Interviewer: A phenylalanine on one strand of the target, a tail terminator from Actinomycetes, sits amid the site, with a tyrosine and arginines nearby.

The target: MTFLPDVVEGLARLLDEHGVGTYRPDGVYAASETAITDTVMPEAPDRAIVLTAYPIDESAALTDTVLAVQVRTRAGPDPREVAALDDAVFAALHASGRLTLGTARITLIYRFSAGSLGADANGRQERTSNYRVRANRPHPHLD

The starting minibinder: MSLKERFERAERLFRDILKKSPELILKSDIEDFNVVVSRFRSYDESGDESVYSSVEVLVSALEVMVDYLIENQ

Predicted starting complex, target first:
Amino acid sequence: MTFLPDVVEGLARLLDEHGVGTYRPDGVYAASETAITDTVMPEAPDRAIVLTAYPIDESAALTDTVLAVQVRTRAGPDPREVAALDDAVFAALHASGRLTLGTARITLIYRFSAGSLGADANGRQERTSNYRVRANRPHPHLD
Amino acid sequence: MSLKERFERAERLFRDILKKSPELILKSDIEDFNVVVSRFRSYDESGDESVYSSVEVLVSALEVMVDYLIENQ
């Protein structure tokens, strides 16, 4: 299965290309980096962008799909830092489209909710933003 | 444009697309639209400015969705 991983990897690389964070497929990040990861909030570095994707509208008769992508951000203890990080993600993703990411063609991305999650056990501030991602996926069993 | 004016424009356009080109609209589009309408009406009726930012996010989402749908008519 390559569709959801392709979408997440594609979004991660898009954020990296825009200078919002660093995506490393092997998952090893320097302390000064903003880590972009899939699903799992890393212990370090302090600055992180975590992408979690799941489908919310799929048509068995069509290749059209709408995914929910949660973008969870973390930075230092000053809430202005994580707010700026979340704003940078928004600037890169909101109202974008016409992207081809492996087997996935993304036609529209927009933010549908955003808010603070407060601080973690180490005092690092977190936010969550939830995006709708409209994409076409290949479905070999729908001929 | 005020948030109310933005919402009313976007609502009118979405409903017009639903009438004229319903094949462009997915079930999730309708569900998201209904959330935006419900939340905006609650905000407008209550006058609770503490939720302005969360309602503005929803109105912006509807505006982006509608612009996309218009481009694909």
């Amino acid at each position: 299965m390559t569709f959801l991983p392709d979408v997440v990897e594609g979004l991660a690389r898009l954020l990296d290309e825009h200078g919002v964070g660093t995506y490393r497929p092997d998952g090893v990040y320097a302390a000064s980096e903003t880590a972009i990861t899939d699903t799992v909030m890393p212990e370090a570095p302090d600055r992180a962008i975590v992408l979690t994707a799941y489908p919310i509208d799929e048509s068995a008769a069509l290749t059209d799909t709408v995914l929910a992508v949660q973008v969870r951000t973390r930075a230092g203890p000053d809430p202005r830092e994580v707010a700026a990080l979340d704003d940078a993600v928004f600037a890169a993703l909101h109202a974008s489209g016409r992207l081809t990411l492996g087997t996935a063609r993304i036609t529209l991305i927009y933010r549908f909710s955003a808010g603070s999650l407060g601080a973690d056990a180490n005092g690092r501030q977190e936010r969550t933003s939830n995006y709708r991602v409209r994409a076409n996926r290949p479905h070999p069993h729908l001929d | 444009m005020s948030l109310k004016e933005r919402f009313e424009r976007a609502e009118r356009l979405f409903r017009d697309i639903l009438k004229k080109s319903p094949e462009l609209i997915l079930k999730s589009d309708i569900e998201d639209f209904n959330v935006v309408v419900s939340r905006f009406r609650s905000y407008d009726e209550s006058g609770d400015e503490s939720v302005y930012s969360s309602v503005e996010v929803l109105v912006s989402a509807l505006e982006v969705m509608v612009d996309y749908l218009i481009e694909n008519q």

Designer: That is the target's Phe112. Every structure here, and every verdict on whether binding rises, falls or holds, is computed rather than measured. Each trial mutates the incumbent, the best binder so far.

Interviewer: Met65, on the binder's third helix, grazes the target's Leu108 and Tyr110. Does leucine in its place give better affinity?

Designer: Yes, better predicted affinity, so it is carried forward. Leu65 only brushes the target's Tyr110 and Arg134, and the binder's hydrogen bonds from Asp32 and Ser60 lapse, so the contacts don't explain the gain.

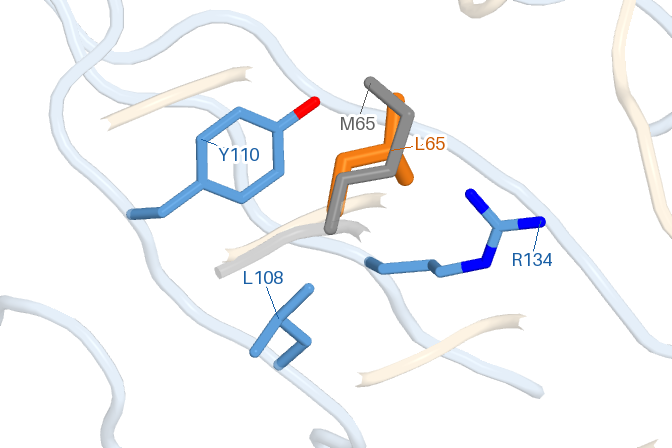
Leucine (orange) in place of Met65 (gray), near the target's Leu108, Tyr110 and Arg134 (blue). In every panel, a dashed line is a polar contact in that particular model; only those that persist from model to model count as bonds in the text.

Interviewer: Ala61 rests against the target's Tyr110 and Phe112. Does asparagine in its place lose or gain affinity?

Designer: It loses heavily in the prediction. Asn61 hydrogen-bonds to the target's Arg111 backbone but leaves Phe112, and backbone hydrogen bonds to the target's Asp57 and Arg134 disappear. A larger, polar group probably shifts the binder.

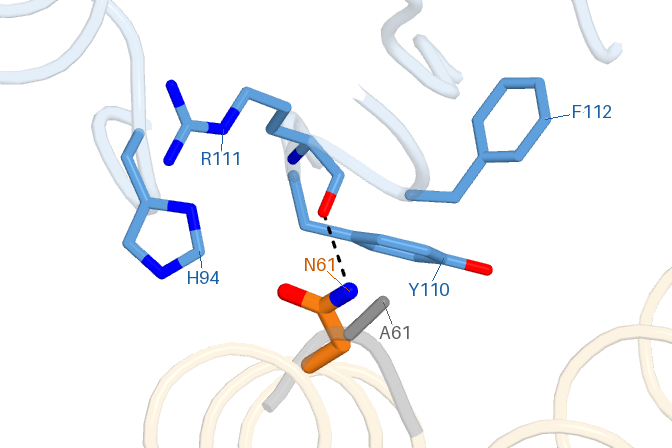
Asparagine in place of Ala61, with the target's Tyr110, Arg111 and Phe112.

Interviewer: Take glutamine in place of Leu26, a loop residue touching the target's Asp57 and Arg134, and phenylalanine in place of Leu69, which grazes Arg134. Enhancing or reducing?

Designer: Expected to be neither, so the incumbent stays. Gln26 leaves Arg134 while Phe69 settles against it, perhaps an even trade.

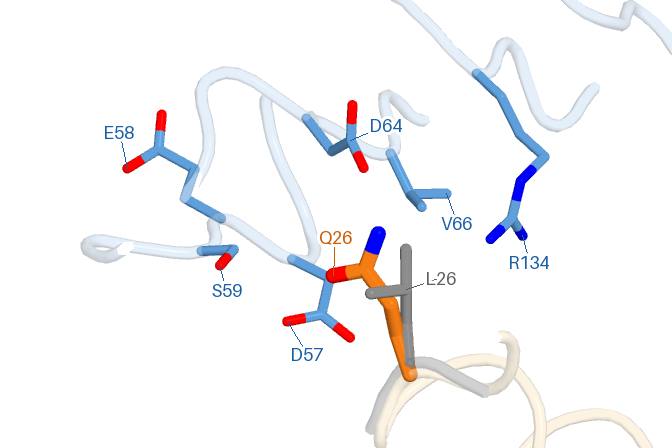
Glutamine in place of Leu26, near the target's Asp57 and Arg134.

Interviewer: Leucine in place of Ile30, which has no lasting target contact, and isoleucine in place of Val57, now touching the target's Ser113: keep or toss?

Designer: Keep both; predicted binding improves. Leu30 makes no contact, while Ile57 spans the target's Arg111, Phe112 and Ser113, and the binder's Ser60 regains its hydrogen bond to the target's His94. Isoleucine's extra carbon plausibly helps, though neither mutation is tested alone.

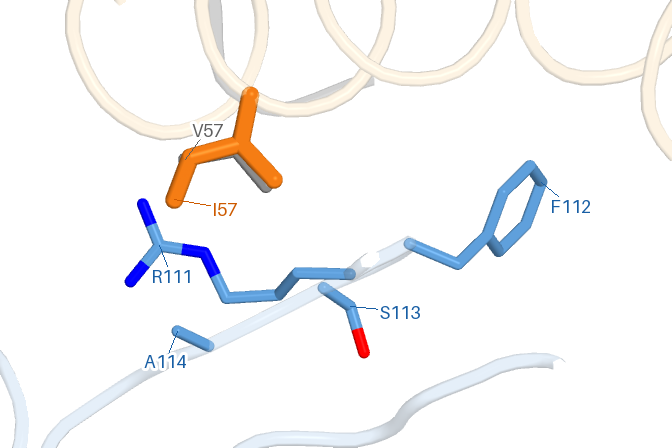
Isoleucine in place of Val57, beside the target's Arg111, Phe112 and Ser113.

Interviewer: Consider glutamine in place of Leu24 and serine in place of Asp29, which bind the target's Arg134 by backbone hydrogen bond and salt bridge respectively. Add methionine in place of Leu58 and arginine in place of Leu65, which touch the target's Phe112 and Tyr110. Which way does binding move?

Designer: Sharply downward in the prediction, with no reliable pose. Removing an acid and adding a base near Arg134 may be unfavorable, but the mutations can't be separated.

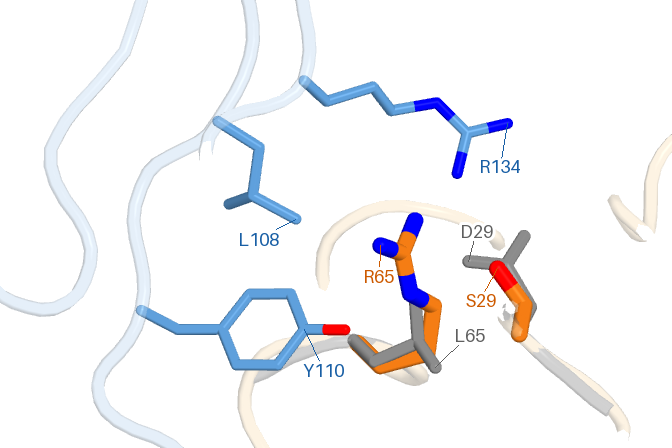
Arginine in place of Leu65 and serine in place of Asp29, overlaid on the earlier pose near the target's Tyr110 and Arg134.

Interviewer: Asp32 pairs with the target's Arg132, hydrogen-bonds to Tyr110 and touches Phe112. The binder's Tyr68 hydrogen-bonds to the target's Thr107 and lies against Leu108 and Arg134. Do tyrosine in place of Asp32 and methionine in place of Tyr68 improve affinity?

Designer: No, predicted affinity is far poorer, and the placement becomes uncertain. Both mutations remove polar anchors; either could be responsible.

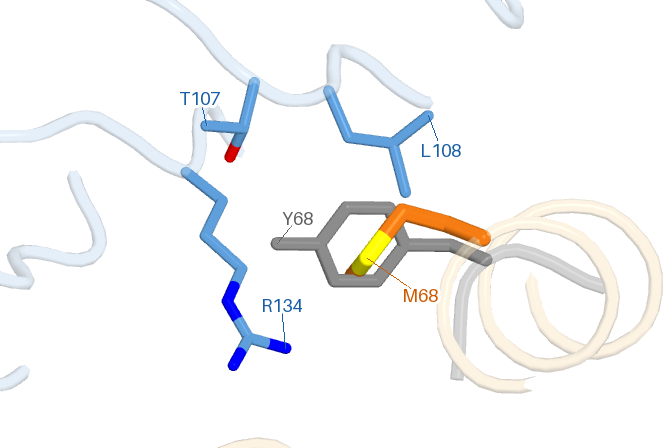
Methionine in place of Tyr68, with the target's Thr107, Leu108 and Arg134.

Interviewer: Next is threonine in place of Ser28, which hydrogen-bonds to the target's Asp57, with leucine in place of both Val35 and Ile57 and phenylalanine in place of Ala61, all neighbors of the target's Phe112. Loss or gain?

Designer: A large predicted loss, without a dependable pose. Added bulk around Phe112 may prevent close approach.

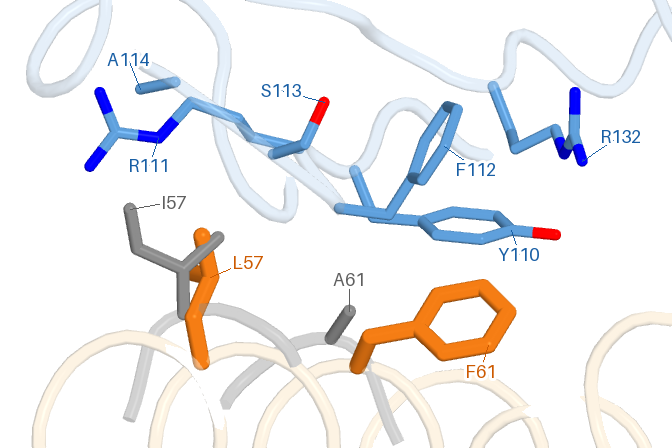
Leucine in place of Ile57 and phenylalanine in place of Ala61, around the target's Tyr110 and Phe112.

Interviewer: Now alanine in place of Leu26 and asparagine in place of Tyr68, both touching the target's Arg134, plus glutamate in place of Ile57 and tryptophan in place of Leu58, both on the target's Phe112. Enhancing or reducing?

Designer: Expected to be strongly reducing. No trustworthy complex emerges. Lost nonpolar packing and a charge beside the phenyl ring are plausible causes.

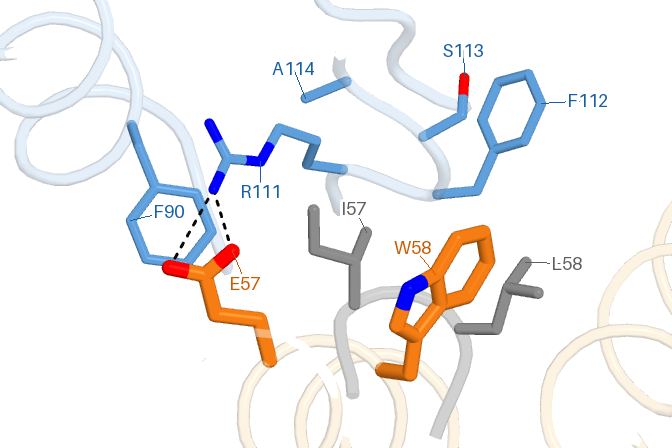
Glutamate in place of Ile57 and tryptophan in place of Leu58, near the target's Phe112 and Ser113.

Interviewer: Aspartate in place of Ala61, against the target's Tyr110 and Phe112, with methionine in place of Tyr68, by the target's Thr107: keep or toss?

Designer: Toss; predicted binding worsens greatly and the pose is unresolved. Burying a carboxylate would be costly, though losing the tyrosine may matter too.

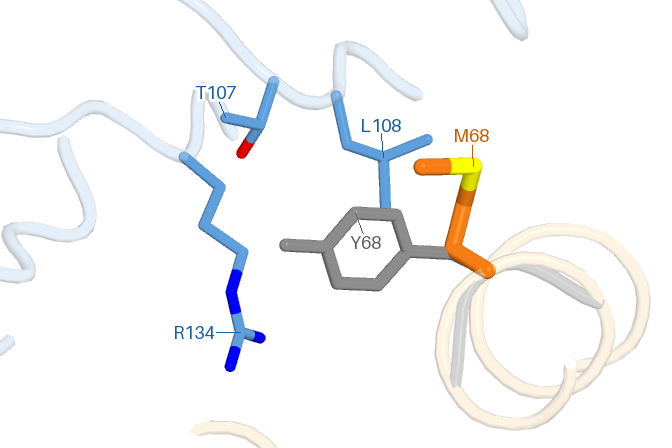
Methionine in place of Tyr68, overlaid on the earlier pose beside the target's Thr107, Leu108 and Arg134.

Interviewer: Take glutamine in place of Glu23, which makes no contact, and phenylalanine in place of Leu24, whose backbone binds the target's Arg134. Add methionine in place of Val64, against the target's His94, Ala95, Leu108 and Tyr110, and arginine in place of Leu65, on Tyr110. Which direction?

Designer: Far downward, as modelled, with no convincing placement. Longer side chains may crowd Tyr110, but no single mutation can be blamed.

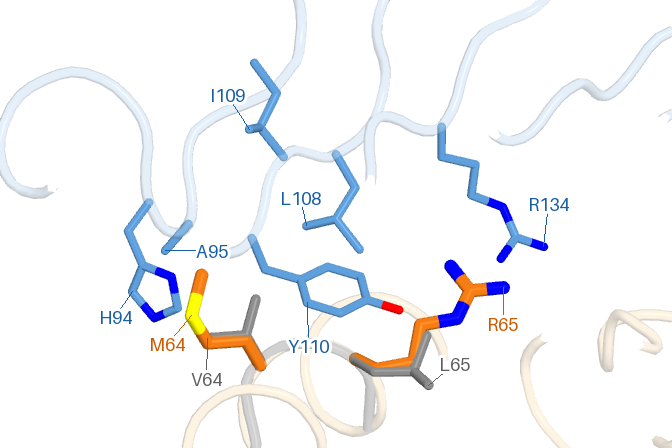
Methionine in place of Val64 and arginine in place of Leu65, overlaid on the earlier pose near the target's His94 and Tyr110.

Interviewer: Lys19 and Glu49 have no lasting target contact. Do arginine in place of Lys19 and methionine in place of Glu49 improve affinity?

Designer: No, predicted affinity is about equal. Neither new residue engages the target, and the incumbent stays.

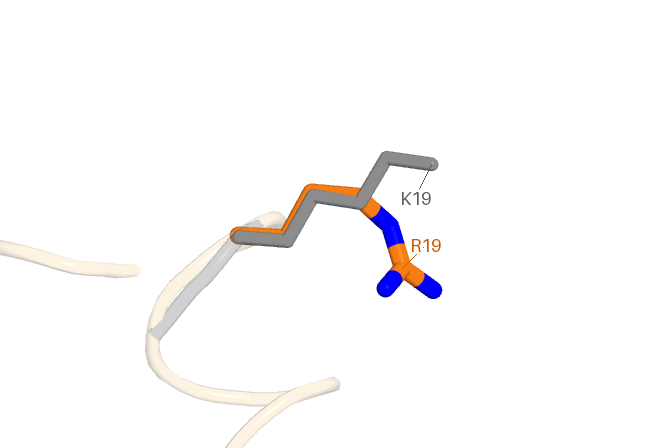
Arginine in place of Lys19, with no target residue close enough to draw.

Interviewer: Try tyrosine in place of Leu26 and phenylalanine in place of Asp29, both partners of the target's Arg134, with leucine in place of Val35 and serine in place of Ala61, both on the target's Phe112. Loss or gain?

Designer: A steep predicted loss. Both new rings reach the target's Val66, but the Arg134 salt bridge goes, Leu35 only skims Phe112 and Ser61 leaves it. The new packing apparently can't replace the old.

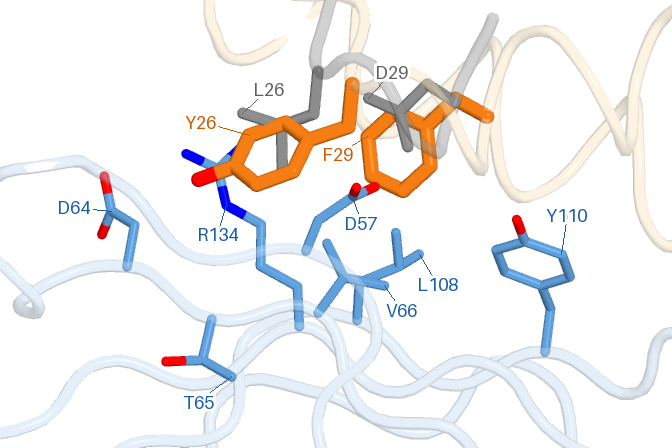
Tyrosine in place of Leu26 and phenylalanine in place of Asp29, near the target's Asp57, Val66 and Arg134.

Interviewer: What about asparagine in place of Ala61, on the target's Tyr110 and Phe112, with tryptophan in place of Tyr68, hydrogen-bonded to the target's Thr107? Enhancing or reducing?

Designer: Expected to be strongly reducing, with no credible pose. Asparagine was already damaging alone, so this says little about tryptophan.

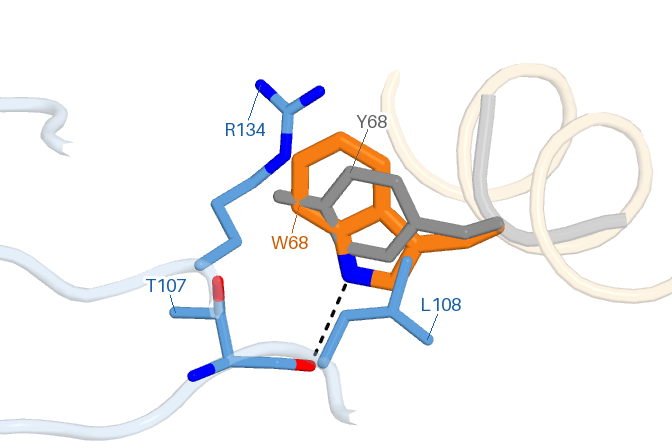
Tryptophan in place of Tyr68, with the target's Thr107, Leu108 and Arg134.

Interviewer: Take serine in place of Lys27, whose backbone binds the target's Asp57, and tyrosine in place of Asp29, paired with the target's Arg134. Add valine in place of Ile57, on the target's Phe112, and glutamate in place of Ser60, bonded to the target's His94. Keep or toss?

Designer: Toss; modelled binding is much worse and the placement doubtful. Valine served in earlier incumbents, so suspicion falls more on the lost polar partners.

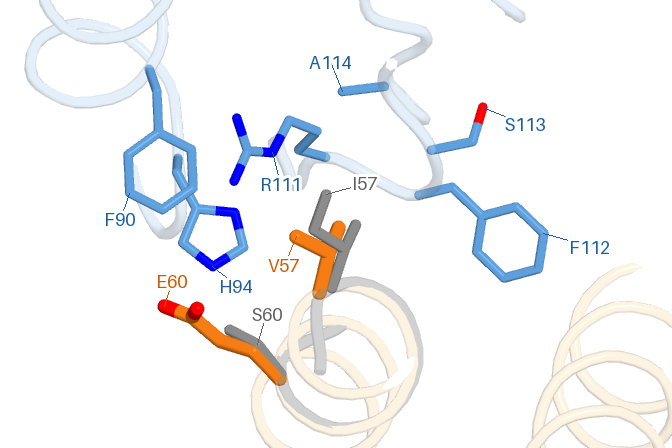
Valine in place of Ile57 and glutamate in place of Ser60, overlaid on the earlier pose near the target's His94 and Phe112.

Interviewer: Now proline in place of Met1, asparagine in place of Glu31, methionine in place of Glu49 and alanine in place of the binder's Val66. None of the old residues steadily touches the target. Which direction?

Designer: Upward in the prediction, making this the incumbent. The new residues make no steady contact either, though the binder's Asp32 now also packs against the target's Arg132. Any effect is presumably indirect.

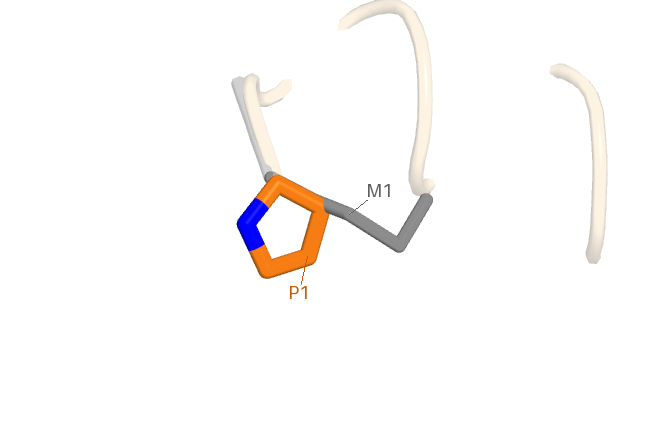
Proline in place of Met1, with no target residue close enough to draw.

Interviewer: Asp32 engages the target's Tyr110, Phe112 and Arg132. Does lysine in its place improve affinity?

Designer: No, predicted affinity is far poorer. Lys32 still touches Phe112 but puts positive charge beside Arg132, and the binder's Val35 and Val36 leave Phe112. Repulsion replacing a salt bridge is the likely reason.

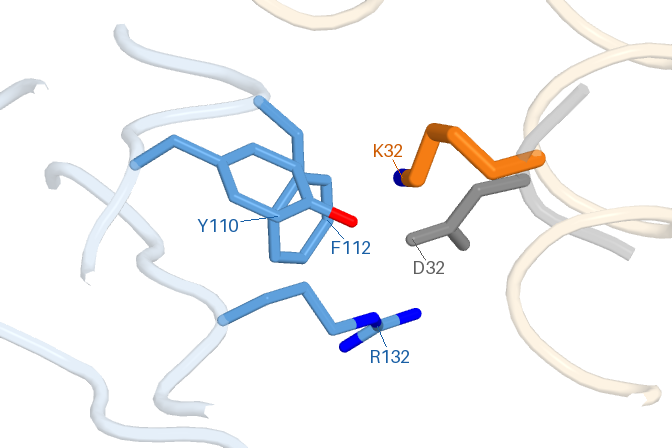
Lysine in place of Asp32, with the target's Tyr110, Phe112 and Arg132.

Interviewer: Leu58 leans on the target's Phe112. Does valine in its place lose or gain affinity?

Designer: Neither, as computed, so leucine stays. Val58 still reaches the ring, suggesting a smaller nonpolar side chain suffices.

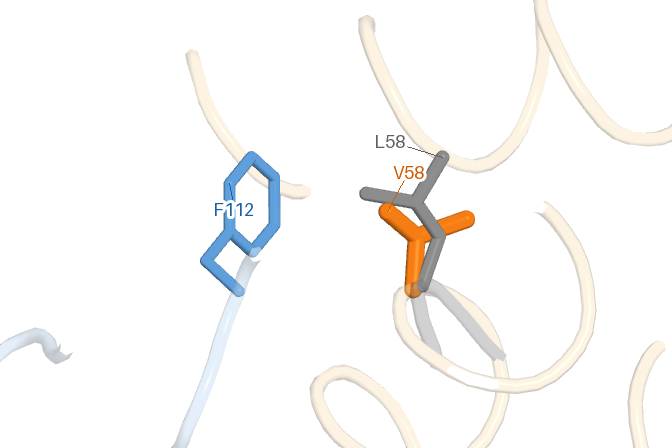
Valine in place of Leu58, beside the target's Phe112.

Interviewer: Consider tryptophan in place of Val36, on the target's Phe112, and asparagine in place of Ser60, bonded to the target's His94. Enhancing or reducing?

Designer: Expected to be reducing. Trp36 touches both Tyr110 and Phe112, but the binder's Asp32 loses its hold on them, and Asn60 only grazes His94. The big ring may displace its neighbor.

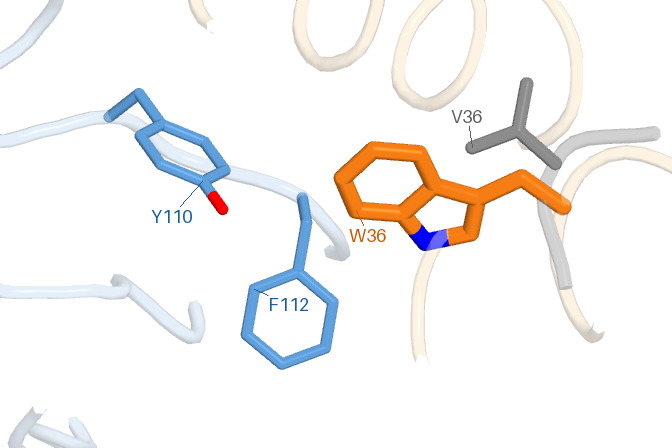
Tryptophan in place of Val36, with the target's Tyr110 and Phe112.

Interviewer: Lysine in place of Leu58, again at the target's Phe112: keep or toss?

Designer: Toss; predicted binding worsens. Lys58 hydrogen-bonds to the Phe112 backbone but gives up the packing. Since valine was tolerated, nonpolar contact seems to be what counts.

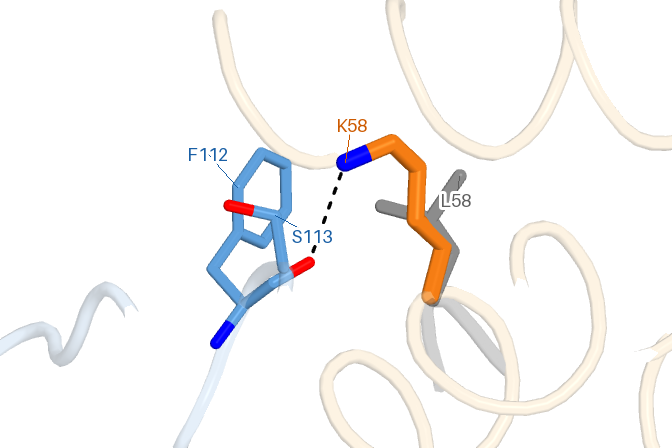
Lysine in place of Leu58, near the target's Phe112 and Ser113.

Interviewer: Which design is best overall?

Designer: The one carrying Pro1, Leu30, Asn31, Met49, Ile57, Leu65 and Ala66, predicted to bind far better than the start, with a confident interface.

Its sequence: PSLKERFERAERLFRDILKKSPELILKSDLNDFNVVVSRFRSYDESGDMSVYSSVEILVSALEVLADYLIENQ

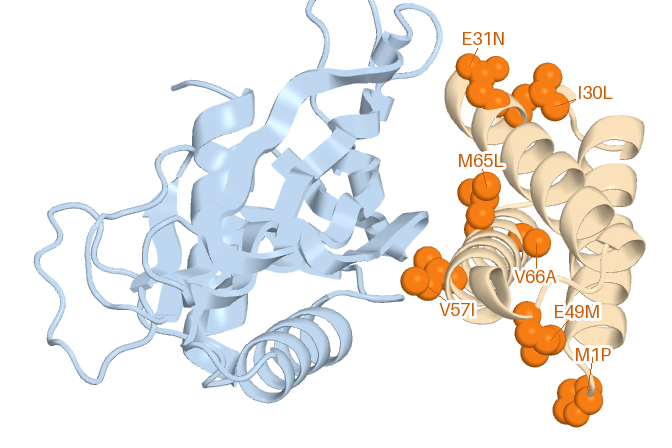
The final complex, with the target pale blue, the binder pale orange and side chains that differ from the start as orange spheres.

Interviewer: What does this target want from a binder?

Designer: The predictions favor modest nonpolar side chains around the target's Phe112 and Tyr110: the binder's Val35, Val36, Ile57, leucine or valine at 58, little Ala61, Val64 and Leu65. They favor Asp32 opposite the target's Arg132. With evidence only from combined mutations, they also favor keeping Asp29 for the target's Arg134, Ser28 for its Asp57, Ser60 for its His94 and Tyr68 for its Thr107. They disfavor positive charge at binder positions 32 and 58, a larger polar residue at 61 and, less certainly, bulky rings crowding the target's Phe112.